# Mutating a nanobody against a GNAT family N-acetyltransferase

The target was a GNAT family N-acetyltransferase from Bacteroidota, possibly one domain of the protein: MYKTFETERLILKPTDLEDAEFILALLNTPKWLQFIGDRNVQNREDALHYIKTRILYQYERLGYGNYTVIRKEDGVKIGSCGLYDREGLEGIDIGFAFFPEYEGKGYGFEAASRILKAAIEDFSLKKIKAITNLENYASQKLLEKIGLVKVDKIKMHNDELFLFELSV

The starting binder was this nanobody (both chains are numbered sequentially): QVQLQESGGGLVQAGGSLRLSCAASGSIFSFLRNGWYRQAPGKQRELLASIYKRGNINYADSVKDRFTISRDNAKNTVYLQINSLKPEDTAVYYCNSLYEENEYLLQAYWGQGTQVTVSS

Modelled complex:
């Protein structure tokens, strides 16, 4: 079994097949499509396939991956946060995405901060990266708050992105 | 809130040395990591050295063998000794410290920077 993490308000649970409806909904939010990109996940069956081939496959290889962020007070799945071995980027990057109704409440910082702590302490990562859209200012501010620093502008699939890094 | 204050910068001749300090004050948190950075005019901010609470130290290749990072835990102060300075080392030097706010959370803090100017 893979580790679950928690904060004061959140449980960060390893994403699994029971999260298919949640994954379908999250990957089709306007901000996901705008800043992360369409993964062509259109129904529950696509979401199951995405979980198997992208999420569970990474867990098997690395022991960490995408975490479903669950709010303790009511058990609602509010977003994702995780550590990713992303095609086209050397090393491990941290990422996060939340449903719009849960933004602006400090949940993103809370989840990302906890996952970064796990990256350093539980998974012994020495460098954590992040990539973000040039216009995703909220994401950039959050990354800076947890200690990542903009170090470059890179191209991935014809998109320009900021590269952030933290070396431990 | 933690506040970081850099000091020790200034004007120095090429070949000289400076000792930069990054002193933390305010609410005391568990130190996790410090990074010393610099930013020269027209360039991106560059990581020079980092020190982790368990003693791991890393240096950028550009400053390896000339710069030394160390920490005085009792004073909550991180130092960067910068030797054999060259005009291209001229920049504003910043410290960044990552603290554990509690068992769950990390937060990074930046100082205001200290100017280092190396004359020919």
């Amino acid at each position: 079994m893979y580790k679950t993490f928690e904060t004061e308000r959140l449980i960060l649970k390893p994403t699994d097949l029971e999260d298919a409806e949640f994954i379908l909904a999250l990957l089709n939010t306007p901000k996901w499509l705008q800043f992360i990109g369409d993964r062509n996940v259109q129904n529950r069956e696509d979401a199951l396939h995405y979980i198997k081939t992208r999420i569970l496959y990474q867990y098997e290889r690395l022991g960490y991956g995408n975490y479903t962020v669950i709010r303790k007070e009511d058990g609602v799945k509010i977003g994702s946060c995780g550590l990713y071995d992303r095609e086209g980027l050397e090393g491990i990057d941290i990422g996060f995405a939340f449903f719009p109704e849960y933004e602006g409440k400090g949940y993103g910082f809370e989840a990302a901060s906890r996952i970064l702590k796990a990256a350093i302490e539980d998974f012994s990562l020495k460098k954590i990266k992040a990539i973000t859209n040039l216009e995703n200012y909220a994401s950039q501010k959050l990354l800076e708050k947890i200690g990542l620093v903009k170090v470059d502008k890179i191209k991935m699939h014809n998109d320009e992105l900021f590269l952030f890094e933290l070396s431990v | 809130q933690v506040q970081l204050q850099e000091s020790g910068g200034g004007l120095v001749q090429a070949g000289g040395s400076l000792r930069l300090s990054c002193a933390a004050s305010g609410s005391i948190f568990s130190f996790l990591r410090n990074g010393w950075y610099r930013q020269a005019p027209g360039k991106q901010r560059e990581l020079l050295a980092s020190i982790y609470k368990r003693g791991n130290i890393n240096y950028a290749d550009s400053v390896k063998d000339r710069f030394t990072i160390s920490r005085d835990n009792a004073k909550n102060t991180v130092y960067l000794q910068i030797n054999s300075l060259k005009p291209e080392d001229t920049a504003v030097y910043y410290c960044n410290s990552l603290y554990e706010e509690n068992e769950y959370l990390l937060q990074a803090y930046w100082g205001q920077g200290t100017q280092v100017t190396v004359s020919s």

Every structure and effect described here was predicted, and none was measured.

## Trial 1: Position 52

With leucine in place of Tyr52 in the binder's CDR2, the predicted verdict was improved binding. The tyrosine had rested against the target's Ile120 and Val168, whereas leucine touched only Val168. Elsewhere, binder Leu32 reached target Glu121, Leu47 reached Ser167 and Leu105 reached Phe109, while binder Tyr104 left target Glu6. The smaller hydrophobic side chain may have let the surrounding surfaces settle together. Leu52 became part of the baseline.

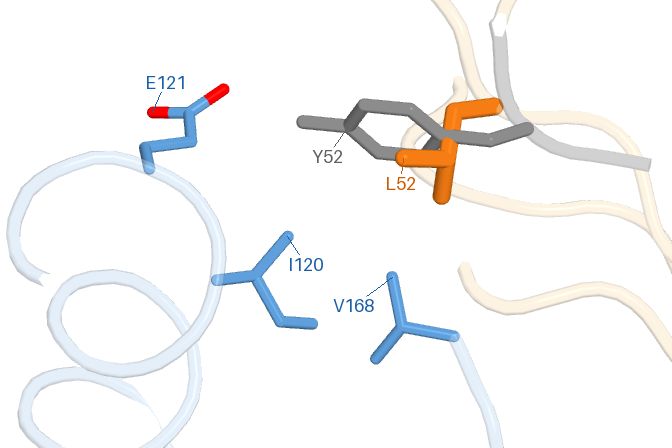
Leucine in place of binder Tyr52 near target Ile120, Glu121 and Val168, with the old side chain gray, the new one orange and target residues blue. Throughout, dashed lines are the polar contacts of just the one model drawn; the text follows the consensus of the predictions, so the two can differ.

## Trial 2: Positions 106 and 108

For arginine in place of Leu106 and glutamine in place of Ala108, both in CDR3, the computed effect on binding was strongly unfavorable. Leu106 had lain against Ser113, Leu116 and Lys117 on a target helix, with its backbone hydrogen-bonded to Ser113. Ala108 had shared a backbone-to-backbone hydrogen bond with target Lys145. The variant could not be placed reliably on the target, so its contacts were unknown. Either mutation could have been responsible, and both were dropped.

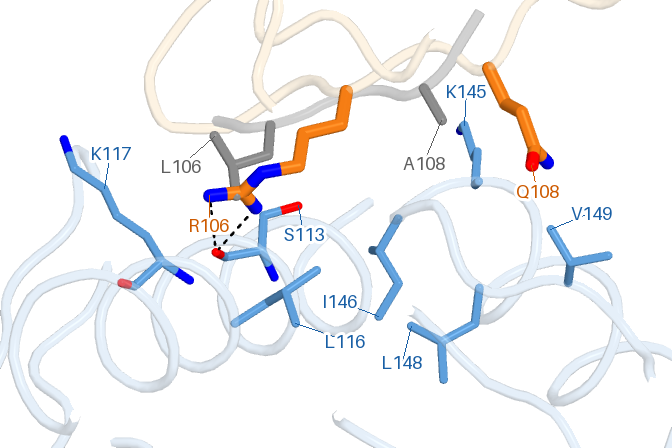
Arginine and glutamine in place of binder Leu106 and Ala108, with target Ser113, Leu116, Lys117 and Lys145.

## Trial 3: Positions 32 and 104

Once the binder acquired alanine in place of Leu32 (CDR1) and asparagine in place of Tyr104 (CDR3), the complex was expected to be less stable. Alanine lost the leucine's contact with target Glu121. Asparagine gave up the target's Thr7 and Glu8 and hydrogen-bonded to Lys117 instead, while binder Leu106 stopped packing against target Ser113. The new bond apparently did not repay the lost packing, though the two mutations could not be judged separately. The baseline stood.

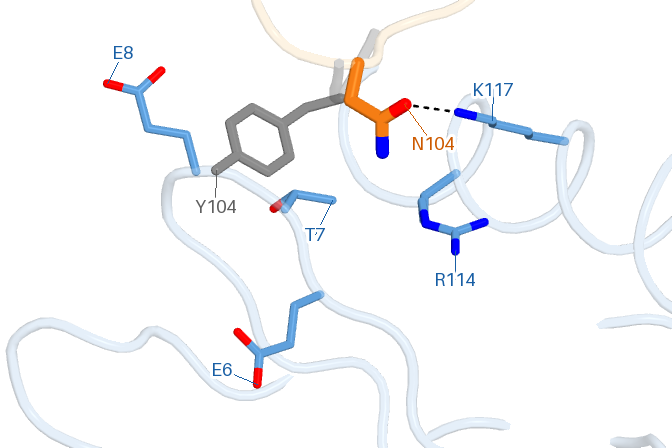
Asparagine in place of binder Tyr104, with target Thr7, Glu8 and Lys117.

## Trial 4: Positions 54 and 98

Histidine in place of Arg54 (CDR2), together with phenylalanine in place of Leu98 (CDR3), was predicted to weaken binding. Histidine lost the arginine's contact with target Glu121, although binder Lys53 formed a salt bridge there. Leu98 had touched target Ile146, and phenylalanine added Leu116, Gly147 and Leu166. However, binder Arg33 came off target Leu166, and Leu105 came off Glu110. The ring may have gained its contacts at its neighbors' expense. Neither mutation was kept.

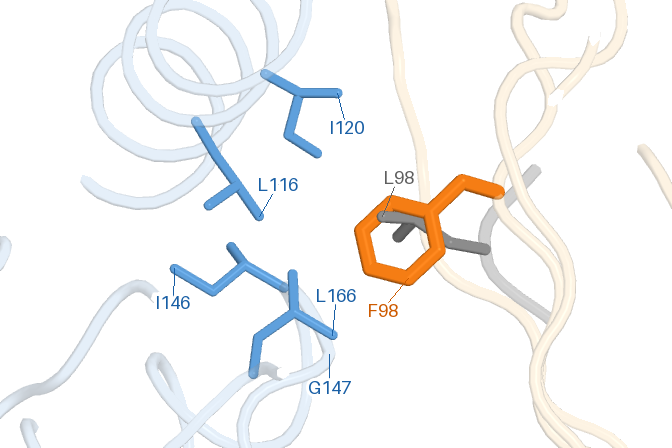
Phenylalanine in place of binder Leu98, with target Leu116, Ile146, Gly147 and Leu166.

## Trial 5: Positions 104 and 108

In the variant with methionine in place of Tyr104 and tryptophan in place of Ala108, modelled recognition of the target was far poorer. No trustworthy binding geometry emerged to replace the tyrosine's contacts with target Thr7 and Glu8 or the alanine's backbone bond to Lys145. Position 108 had also been enlarged in trial 2, which made it a suspect, but both mutations were discarded without being separated.

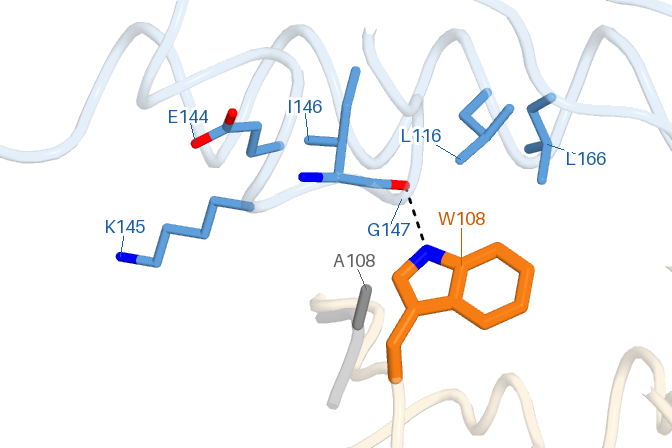
Tryptophan in place of binder Ala108, with target Glu144, Lys145, Ile146 and Gly147.

## Trial 6: Position 108

For histidine in place of Ala108 alone, the predicted verdict was much worse binding. Again, the model found no dependable arrangement of the complex. Alanine's bond to target Lys145 required the two backbones to lie close, probably leaving little room for a larger side chain. Such crowding could also explain trials 2 and 5, although it did not clear the accompanying mutations. Ala108 stayed.

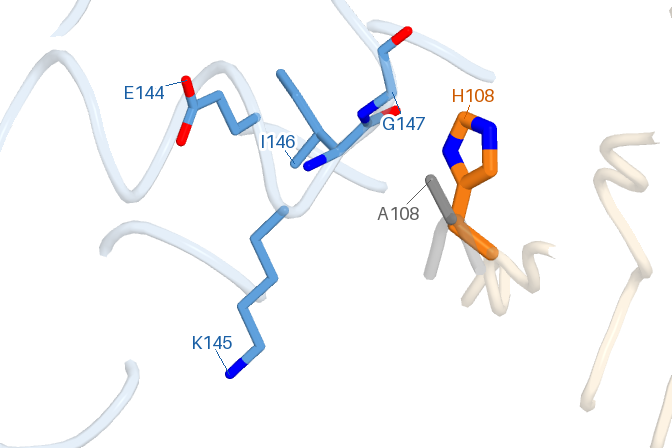
Histidine in place of binder Ala108, with target Glu144, Lys145, Ile146 and Gly147.

## Trial 7: Positions 56 and 104

With serine in place of Asn56 (CDR2) and phenylalanine in place of Tyr104, the computed effect on binding was negligible. Asn56 had only grazed target Lys126, and serine made no lasting contact. Phenylalanine lay against target Thr7 and Glu8 just as tyrosine had, suggesting that the hydroxyl group contributed little. The baseline was retained.

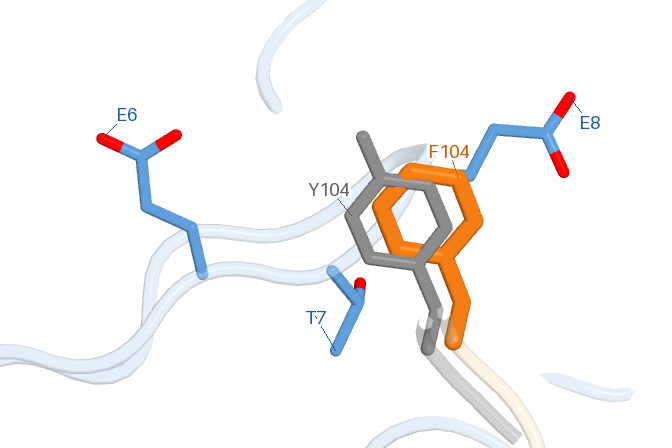
Phenylalanine in place of binder Tyr104, with target Glu6, Thr7 and Glu8.

## Trial 8: Position 33

Given serine in place of Arg33 in CDR1, the complex was expected to be much less stable. Arginine had leaned on Leu166 in the target's last strand and hydrogen-bonded to the backbone of Ser167. Serine did neither and merely brushed Val168, while binder Leu106 lost its packing against target Ser113. This position probably needed a side chain large enough to cover the strand, and serine was rejected.

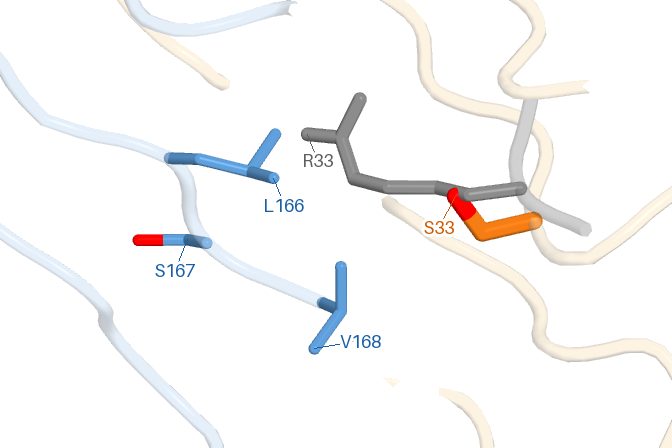
Serine in place of binder Arg33, with target Leu166, Ser167 and Val168.

## Trial 9: Position 105

Methionine in place of Leu105 in CDR3 was predicted to leave binding essentially unchanged. It kept leucine's contacts with Phe109 and Glu110 on the target helix and also reached Ser113. Either hydrophobic side chain seemed adequate here, and the extra reach brought no clear benefit. Leu105 remained.

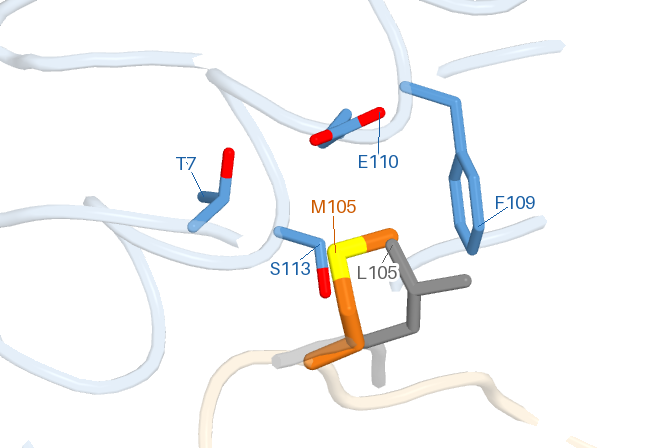
Methionine in place of binder Leu105, with target Phe109, Glu110 and Ser113.

## Trial 10: Position 54

In the variant carrying only histidine in place of Arg54, modelled recognition of the target was intact. The contact with target Glu121 became marginal, but binder Lys53 formed a salt bridge with that glutamate, perhaps compensating. Binder Asn58 also gained a hydrogen bond to the backbone of target Val168. The histidine was not adopted, but its neutrality pointed to Phe98 as the likelier problem in trial 4.

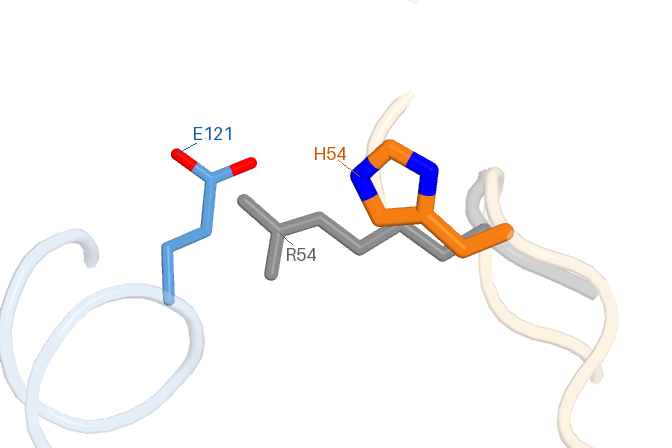
Histidine in place of binder Arg54, with target Glu121.

## Trial 11: Positions 33 and 56

For tyrosine in place of Arg33 plus arginine in place of Asn56, the predicted verdict was improved binding. Tyrosine lacked the hydrogen bond to target Ser167, but it kept Leu166 and added Val168, both nonpolar partners suited to a ring. Arg56 lay along target Lys126, which asparagine had scarcely reached, and binder Asn58 settled against target Val168. Broader coverage of the target's C-terminal end may have explained the gain, though neither mutation was tested alone. Both entered the baseline.

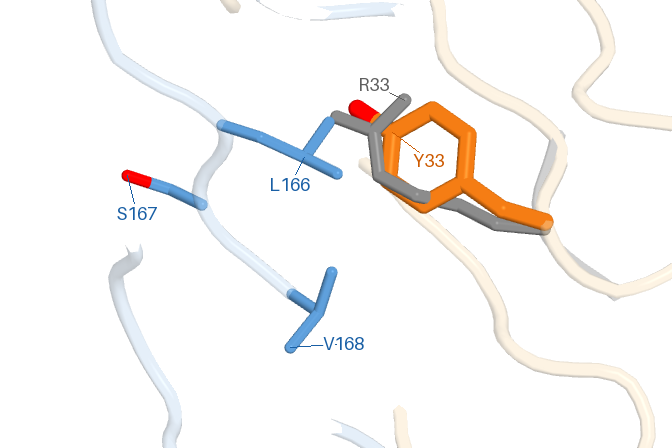
Tyrosine in place of binder Arg33, with target Leu166, Ser167 and Val168.

## Trial 12: Positions 32 and 98

With phenylalanine in place of Leu32 and isoleucine in place of Leu98, the computed effect on binding was favorable. Leu32 had touched only target Glu121, whereas the ring spanned Lys117, Ile120 and Glu121, plausibly using the nonpolar stems of the charged residues as well as the isoleucine. Ile98 exchanged target Ile146 for Gly147 and Leu166 without adding bulk. Binder Tyr33 also gained packing and a hydrogen bond to the backbone of target Ser167, although binder Lys53 now sat near the like-charged target Lys117. Both mutations were carried forward, with their separate contributions unknown.

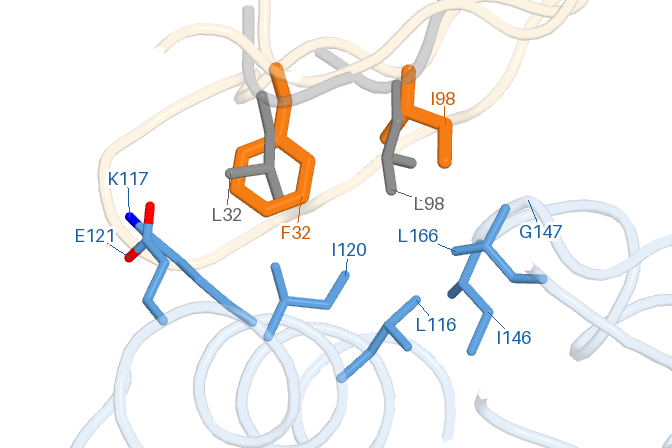
Phenylalanine and isoleucine in place of binder Leu32 and Leu98, with target Lys117, Ile120, Glu121, Ile146, Gly147 and Leu166.

## Trial 13: Position 107

After the binder took glutamate in place of Gln107 in CDR3, the complex was expected to be about as stable as before. Both side chains rested against target Lys145. An acid beside a lysine might have seemed attractive, but no salt bridge appeared, and the baseline kept its glutamine.

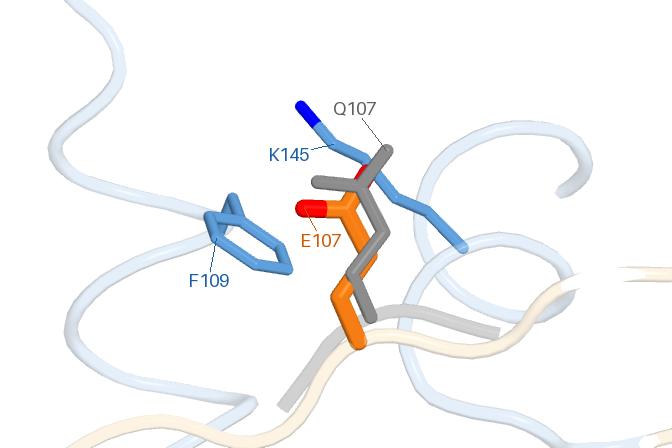
Glutamate in place of binder Gln107, with target Phe109 and Lys145.

## Trial 14: Position 57

Leucine in place of Ile57 in CDR2 was predicted to make little difference to binding. Neither residue made a consistent contact with the target, so this conservative swap presumably had nothing to alter at the interface. It was not kept.

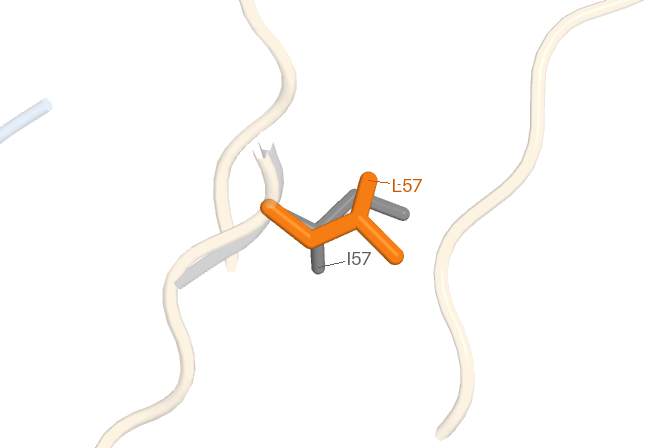
Leucine in place of binder Ile57, with no target residue near enough to be drawn.

## Trial 15: Positions 57 and 104

In the variant combining leucine in place of Ile57 with aspartate in place of Tyr104, modelled recognition of the target held steady. Position 57 again stayed clear of the target. Aspartate lost target Glu6, retained Thr7 and Glu8, and hydrogen-bonded to the Glu8 backbone. It also placed a negative charge near target Glu8 and Glu110, which may have offset that bond. The baseline did not change.

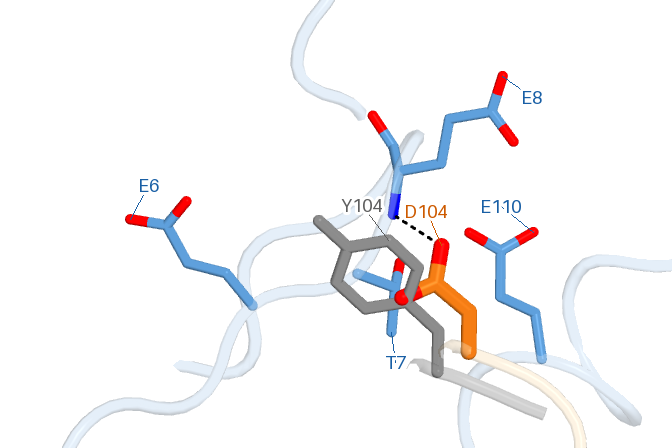
Aspartate in place of binder Tyr104, with target Glu6, Thr7, Glu8 and Glu110.

## Trial 16: Position 58

For leucine in place of Asn58 in CDR2, the predicted verdict was steady binding. In this baseline, asparagine only skimmed target Ser167 and Val168, and leucine sat more fully against both. The contacts did not explain why that brought no gain. Asn58 stayed.

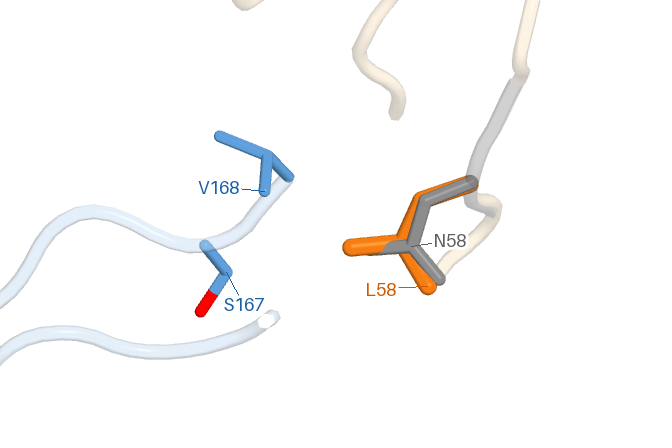
Leucine in place of binder Asn58, with target Ser167 and Val168.

## Trial 17: Positions 53 and 104

With serine in place of Lys53 (CDR2) and arginine in place of Tyr104, the computed effect on binding was close to nil. Serine removed both a salt bridge to target Glu121 and a like-charge encounter with Lys117, and binder Arg54 took over the bridge. Arg104 left the target's Glu6–Glu8 loop and lay near its positive Arg114 and Lys117. Meanwhile, binder Glu100 packed against target Lys117 and was no longer close to Glu121. These gains and losses may have balanced, and neither mutation was adopted.

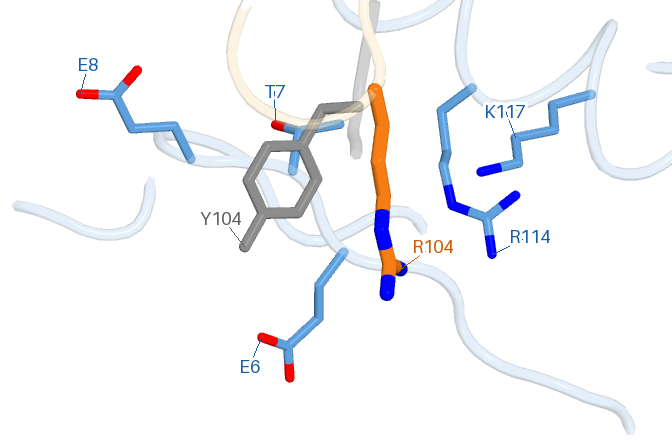
Arginine in place of binder Tyr104, with target Glu6, Thr7, Glu8, Arg114 and Lys117.

## Trial 18: Position 28

Given threonine in place of Ile28 in CDR1, the complex was expected to remain roughly as stable. Neither residue engaged the target. Binder Tyr104 slipped off target Glu6, a contact that had come and gone in earlier trials without tracking the outcome. Ile28 was retained.

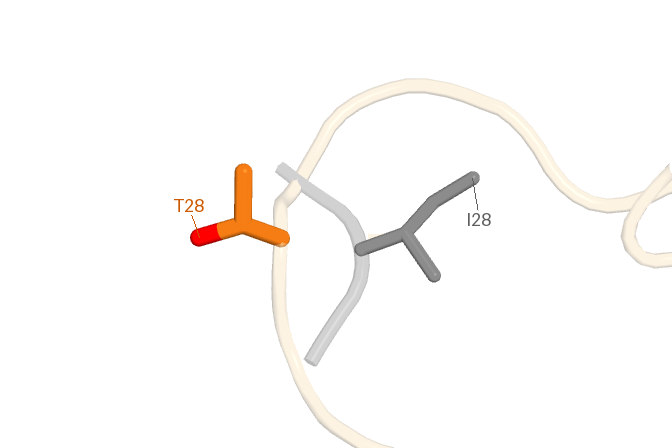
Threonine in place of binder Ile28, with no target residue near enough to be drawn.

## The final design and what the target wanted

The best design came from trial 12 and carried Phe32, Tyr33, Leu52, Arg56 and Ile98. Its predicted binding was far better than that of the starting nanobody, and its interface was modelled with confidence.

Final sequence: QVQLQESGGGLVQAGGSLRLSCAASGSIFSFFYNGWYRQAPGKQRELLASILKRGRINYADSVKDRFTISRDNAKNTVYLQINSLKPEDTAVYYCNSIYEENEYLLQAYWGQGTQVTVSS

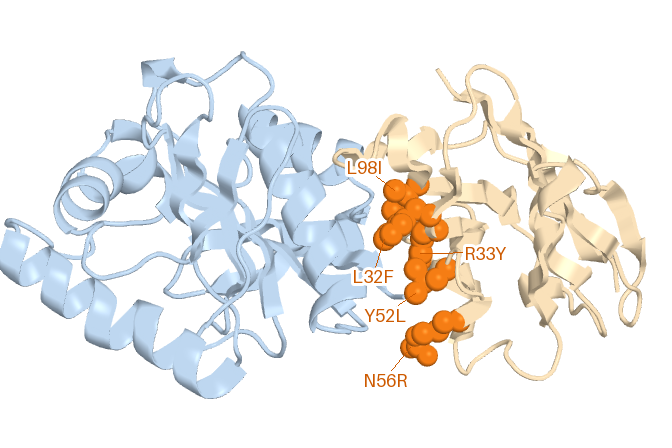
The whole final complex, with the target pale blue, the binder pale orange and side chains that differ from the start shown as orange spheres.

The predictions favored nonpolar coverage of the target's Lys117–Glu121 helical face and its Leu166–Val168 end. On the binder, that meant aromatic rings at 32 and 33, leucine rather than tyrosine at 52, and a medium aliphatic residue at 98. Arg56 reached target Lys126 and the Val168 backbone. Of these choices, only Leu52 was shown to help the prediction on its own.

In CDR3, the predictions favored keeping a small alanine at 108, with its backbone bond to target Lys145. Leu106 against the target helix also looked worth preserving, although it was never mutated alone, and position 105 accepted leucine or methionine. The framework contacts of binder Tyr37 and Trp110 with target Val149, and the salt bridge from binder Glu100 to target Lys117, went untested. Binder positions 28, 53, 54, 57, 58 and 107 tolerated the replacements tried, and 104 accepted phenylalanine, aspartate or arginine.

The clearest things to avoid, according to the predictions, were a larger side chain at binder position 108 and a very short one at 33. On weaker evidence from paired mutations, they also argued against phenylalanine at 98 and against combining alanine at 32 with asparagine at 104.